Designing a minibinder for bacterial large ribosomal subunit protein bL17

Target sequence: MEHHKKFRKFGRTADYRKAFVWNLTRSLLLHGRIKTTATRAKEIRSFAEKMITRAKRDTLANRRLMLEKFDAKTVKKLFSEIAPLYKERPGGYTRILKWGNRKNDAAAVSIIELVK

Starting binder sequence: GYSPEQLKEIRADMVSLAENMLEAGDYTAEEIIRNLASPEPPKVTPEQIEKLAAELKEKGEEAIDSVADKLLKLLQ

All structures and binding changes here are computed predictions, unconfirmed by measurement.

Design 1. Does K8L+N20Q cost any binding relative to the starting binder, the first baseline? Result: Yes, a large loss is predicted. In the binder's first helix, L8 gives up lysine's faint contact with target D105. Q20 keeps asparagine's contact with target I34 and hydrogen bond to the K35 backbone, and adds a bond to S27. The contacts do not explain the loss, and neither mutation can be singled out.

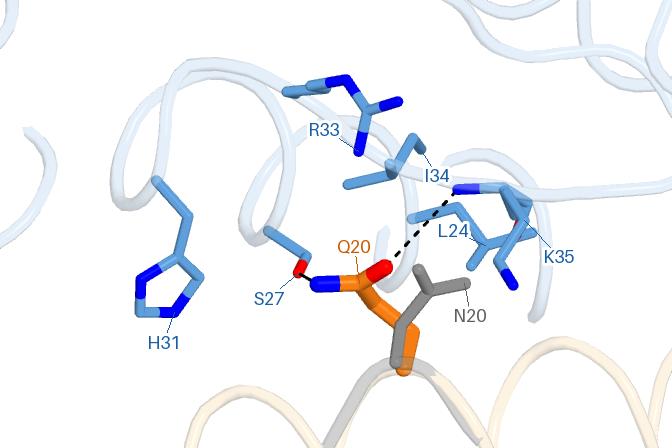
N20Q beside target S27, I34 and K35, with the old side chain gray, the new one orange and target residues blue. Each close-up shows one of several predicted models, with close polar atoms joined by dashes; a bond that most other predictions lack is treated as absent in the text.

Design 2. Is I10V+M14I+S16A likely to gain or lose affinity? Result: Likely to lose it. In the first helix, V10 and I14 still meet target Y16 and F20, respectively. A16 stays against target T36 but lacks the hydroxyl that bonded to R102. The binder's A12 backbone also loses its bond to that arginine, and its Y27 leaves target R26. Weaker anchoring of R102 is a plausible cause, though the mutations are not tested separately.

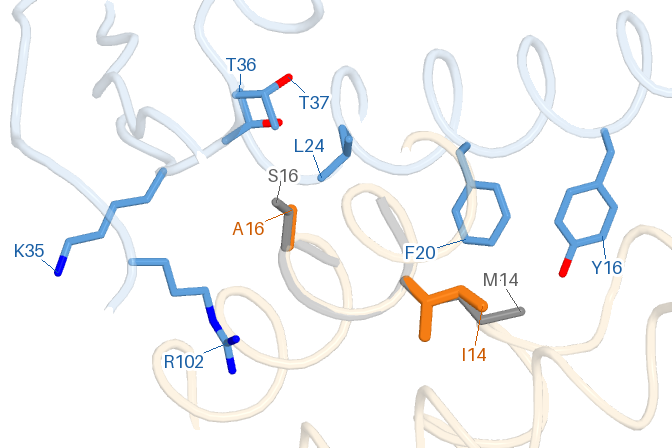
S16A and M14I near target Y16, F20, T36 and R102.

Design 3. Does S16Q+E19Q bind more tightly or more loosely than the baseline? Result: Far more loosely, by prediction. Binder S16 and E19 held target R102 through a hydrogen bond and a salt bridge. The variant has no reliable bound structure, so its contacts are unknown. Extra bulk at 16, lost charge at 19, or both could be responsible.

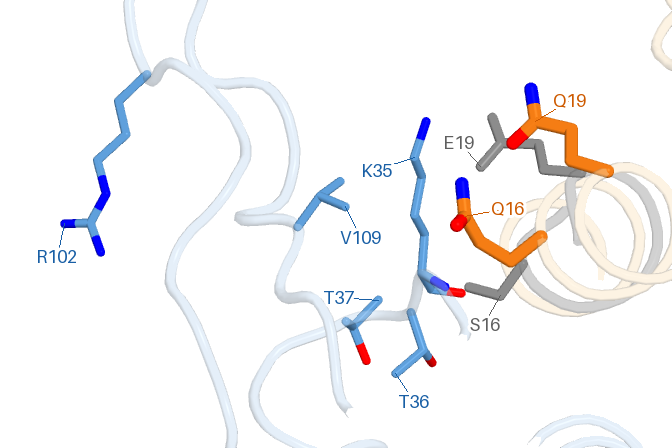
S16Q and E19Q near target K35, T36 and R102.

Design 4. How does Q6E+N35D affect recognition of the target? Result: Predicted recognition improves. E6, in the first helix, preserves glutamine's hydrogen bond and packing with target T13. In the second helix, N35 only grazed target F20 and N23, whereas D35 forms a salt bridge with R26. Added negative charge may suit this arginine-rich surface, although neither mutation alone can take the credit. Both are carried into the new baseline.

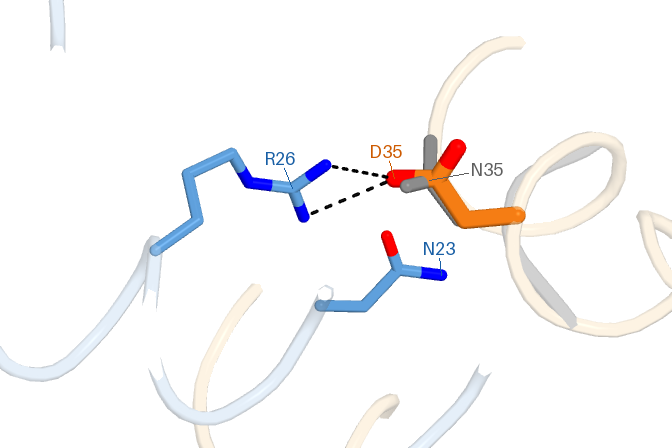
N35D beside target N23 and R26.

Design 5. Would D35N+K43G+D65P bind any differently from the baseline? Result: No, essentially no differently in the model. N35 trades the salt bridge for hydrogen bonds to target N23 and R26, and binder loop position 43 remains without a lasting contact. P65, in the fourth helix, touches target N104 but loses aspartate's hydrogen bond. Either the lost interactions are dispensable or gains elsewhere, including a bridge from binder E23 to target R33, offset them. The baseline stays.

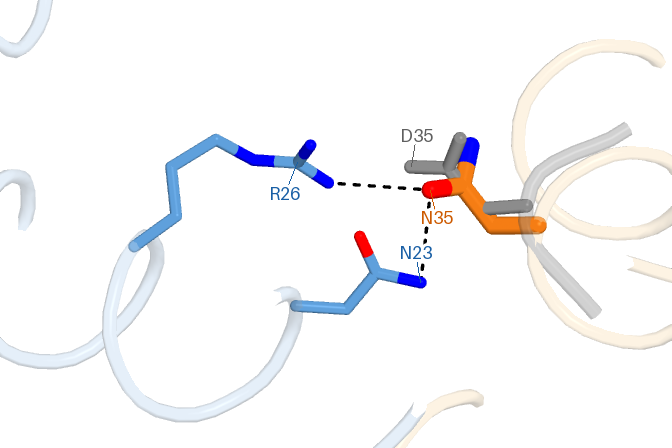
D35N beside target N23 and R26.

Design 6. Does M14G+E40K give the target a stronger partner? Result: No, a weaker one is predicted. Glycine at 14 all but removes methionine's packing against target F20 and tends to destabilize helices. In a binder loop, K40 loses glutamate's contact with target Y16 and brings positive charge toward a basic surface. Either change could account for the decline.

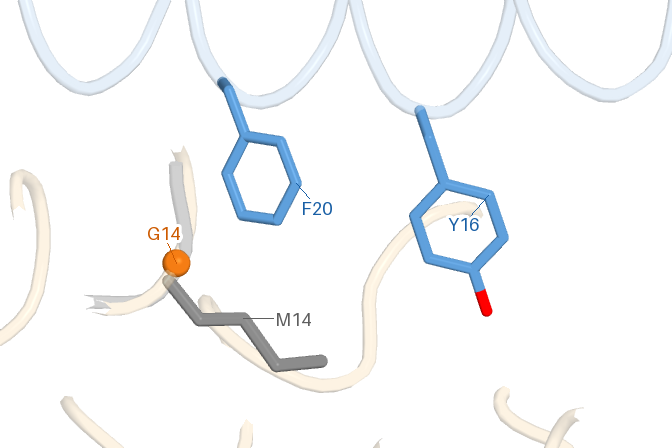
M14G near target Y16 and F20.

Design 7. Does L17F cost any binding? Result: Yes, the predicted loss is large. Phenylalanine meets the same target residues as leucine, F20, N23 and L24, and binder M14 even gains contact with target Y16. The contacts alone offer no explanation. The larger, rigid ring may fit poorly where leucine sat in the middle of the first helix.

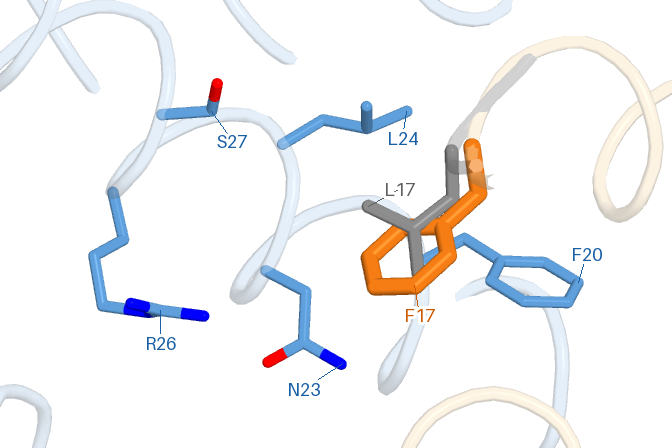
L17F against target F20, N23 and L24.

Design 8. Is D65E likely to gain or lose affinity? Result: Likely neither; affinity probably holds. Glutamate rests against target N104 and hydrogen bonds to it, just as aspartate does. This fourth-helix position seems tolerant, consistent with proline's acceptance in design 5. The baseline keeps D65.

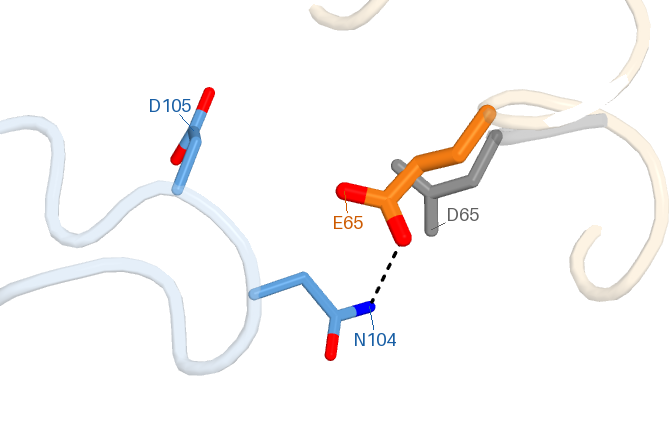
D65E beside target N104 and D105.

Design 9. Does L36A bind more tightly or more loosely than the baseline? Result: More tightly, by prediction. This second-helix leucine only brushed target Y16 and F20, and alanine just brushes F20. Around it, binder E9 gains packing and a hydrogen bond with target Y16, binder P39 reaches target F20, and binder E40 and L75 leave Y16. Removing bulk may let the surfaces settle together better. L36A joins the baseline.

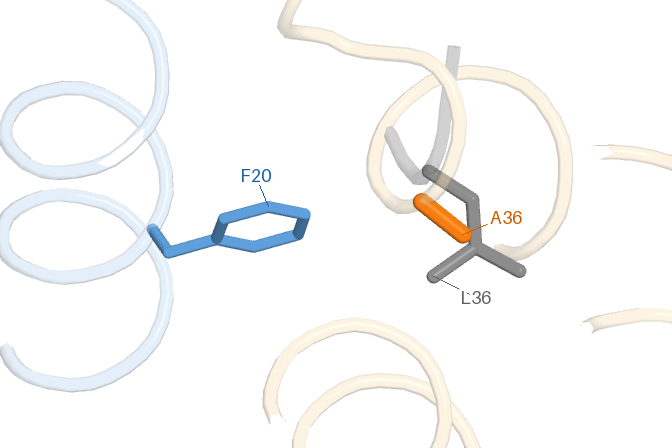
L36A near target F20.

Design 10. How does V67I affect recognition of the target? Result: Predicted recognition is essentially the same. Neither side chain at this fourth-helix position makes a persistent target contact, so an extra methyl group probably has little to influence. V67 is retained.

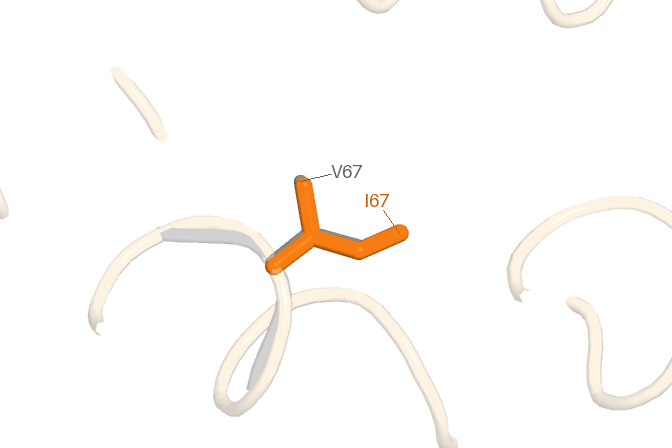
V67I, with no target residue close enough to be drawn.

Design 11. Would M21Q+E40M bind any differently from the baseline? Result: Yes, more weakly in the model. Q21, in the first helix, skims target R26 and S27 as methionine did. Binder E40, which in this baseline forms a salt bridge with target R12, becomes a methionine lying against Y16, and binder E9 loses its hold on that tyrosine. As in design 6, removing the acid at 40 may hurt, but both designs include another mutation.

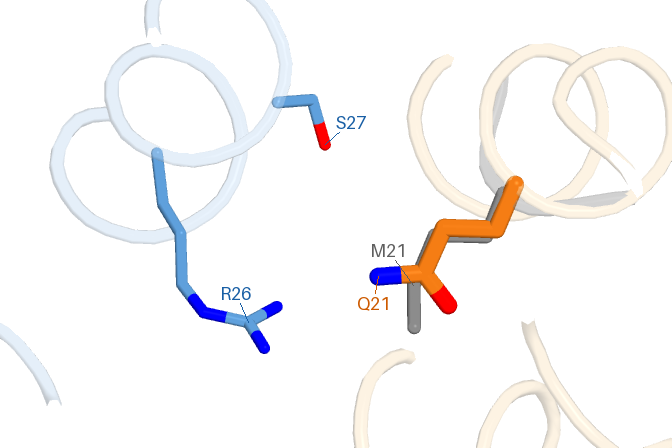
M21Q near target R26 and S27.

Design 12. Does E19D give the target a stronger partner? Result: No, a weaker one is expected. The charge is conserved, but the shorter aspartate pairs with target K35 instead of R102. Binder E9 and P39 also let go of target Y16 and F20, respectively. Glutamate's reach to R102 therefore seems to matter beyond its charge.

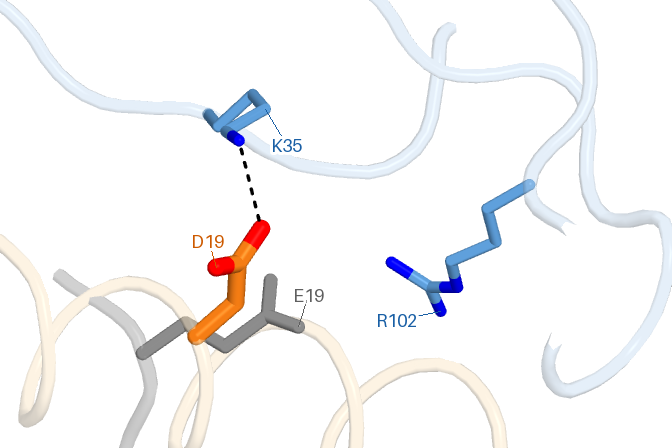
E19D near target K35 and R102.

Design 13. Does N20R cost any binding? Result: Yes, a large loss is predicted. Binder N20 lay against target I34 and bonded to the K35 backbone, while the arginine variant cannot be placed on the target with confidence. A long, positive side chain may be crowded or repelled here. Design 1 also lengthened this residue and fared badly, which suggests that size matters.

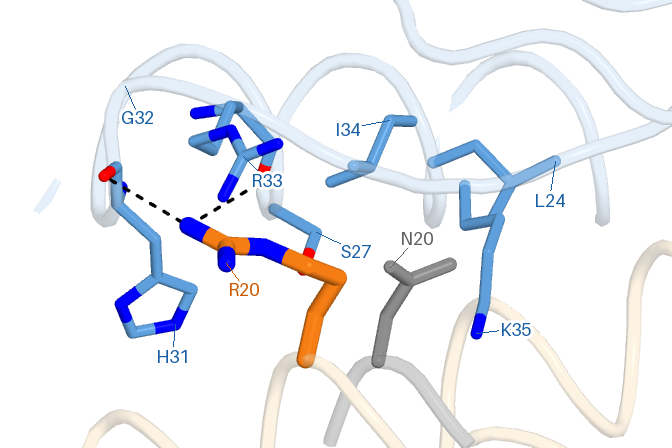
N20R near target R33, I34 and K35.

Design 14. Is Y2E likely to gain or lose affinity? Result: Likely neither. Near the binder's N-terminus, tyrosine's packing against target R12 and Y16 gives way to a salt bridge with R12, perhaps an even exchange. Binder E9 again leaves target Y16, this time with no overall penalty, so that contact looks optional. The baseline keeps Y2.

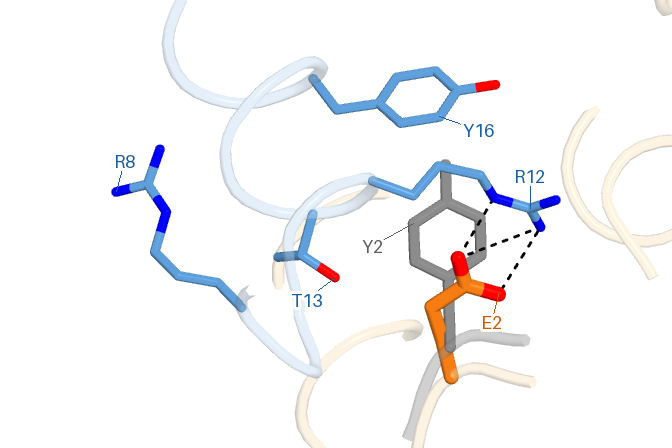
Y2E near target R12, T13 and Y16.

Design 15. Does R11E+S16D bind more tightly or more loosely than the baseline? Result: Far more loosely, by prediction. In the first helix, R11 lightly touched target D105, while S16 sat against T36 and bonded to R102. No dependable bound arrangement emerges for the variant. E11 might repel D105, and D16 might not fit serine's space despite the nearby arginine. Every design replacing S16 has fared worse, though always with other mutations present.

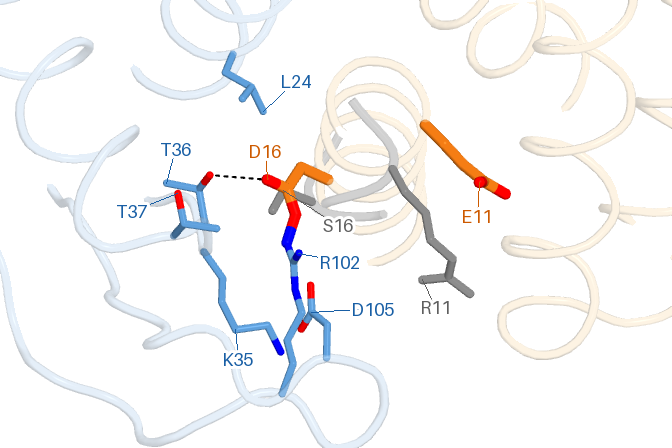
S16D and R11E near target T36, R102 and D105.

Design 16. How does P4E+I33L+Q48L affect recognition of the target? Result: Predicted recognition improves. These positions, in the first, second and third helices, make no stable target contact before or after, yet the binder shifts on the target. Its Y2 gains a hydrogen bond to target R12, its D13 engages target Y16 as E9 withdraws, and its M14 leaves target F20. The benefit is presumably indirect and cannot be assigned to one mutation. All three enter the baseline.

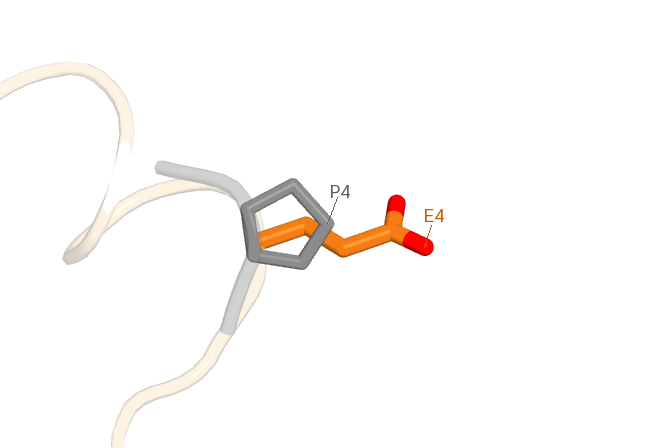
P4E, with no target residue close enough to be drawn.

Design 17. Would T28S bind any differently from the baseline? Result: No, essentially no differently in the model. In the second helix, losing threonine's methyl group swaps packing against target N23 and L24 for a hydrogen bond to S27. Binder D26 also gains a bond to target H31. The changes appear to balance, and T28 stays.

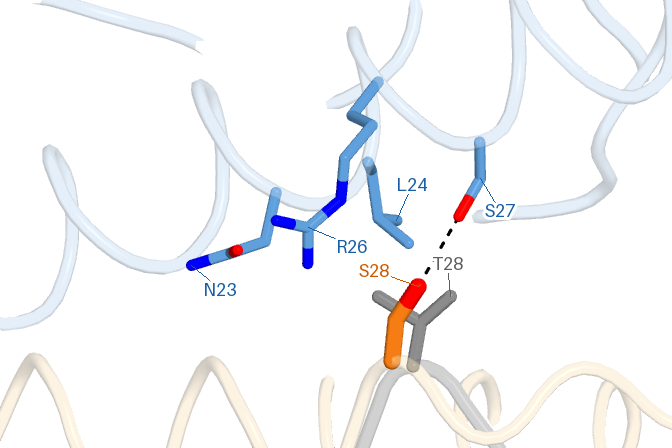
T28S near target N23, L24 and S27.

The best overall is design 16, which carries P4E+Q6E+I33L+N35D+L36A+Q48L and is predicted to bind far better than the starting binder, with a confidently modelled interface.

Final binder sequence: GYSEEELKEIRADMVSLAENMLEAGDYTAEEILRDAASPEPPKVTPELIEKLAAELKEKGEEAIDSVADKLLKLLQ

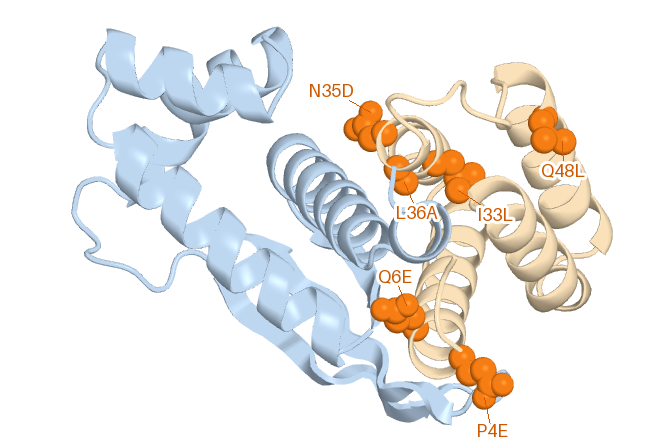
The final complex, with the target pale blue, the binder pale orange and side chains that differ from the start as orange spheres.

The predictions favor a binder whose first helix carries most of the interface. Toward the target's strands, they favor a small hydroxyl at S16 and a long acid at E19, both engaging target R102, and a compact amide at N20 for the target's K35 backbone. Toward the target's Y16, F20 and L24, the final model uses the nonpolar binder residues I10, M14 and L17, with leucine clearly preferred over phenylalanine at 17. A small alanine is favored at binder position 36.

Acids suit the surrounding basic surface: binder E9 and D13 pair with target R40, and binder E23 and E31 with target K35 and R26. Charge alone is no guarantee, however, and binder D35 ends up bonding to target N23 without its earlier salt bridge. Binder positions 2, 28, 65 and 67 tolerate the substitutions tried. The predictions argue against an aromatic ring at 17, a shorter acid at 19 and arginine at 20 and, less certainly, against replacing S16 or E40 or putting glycine at 14.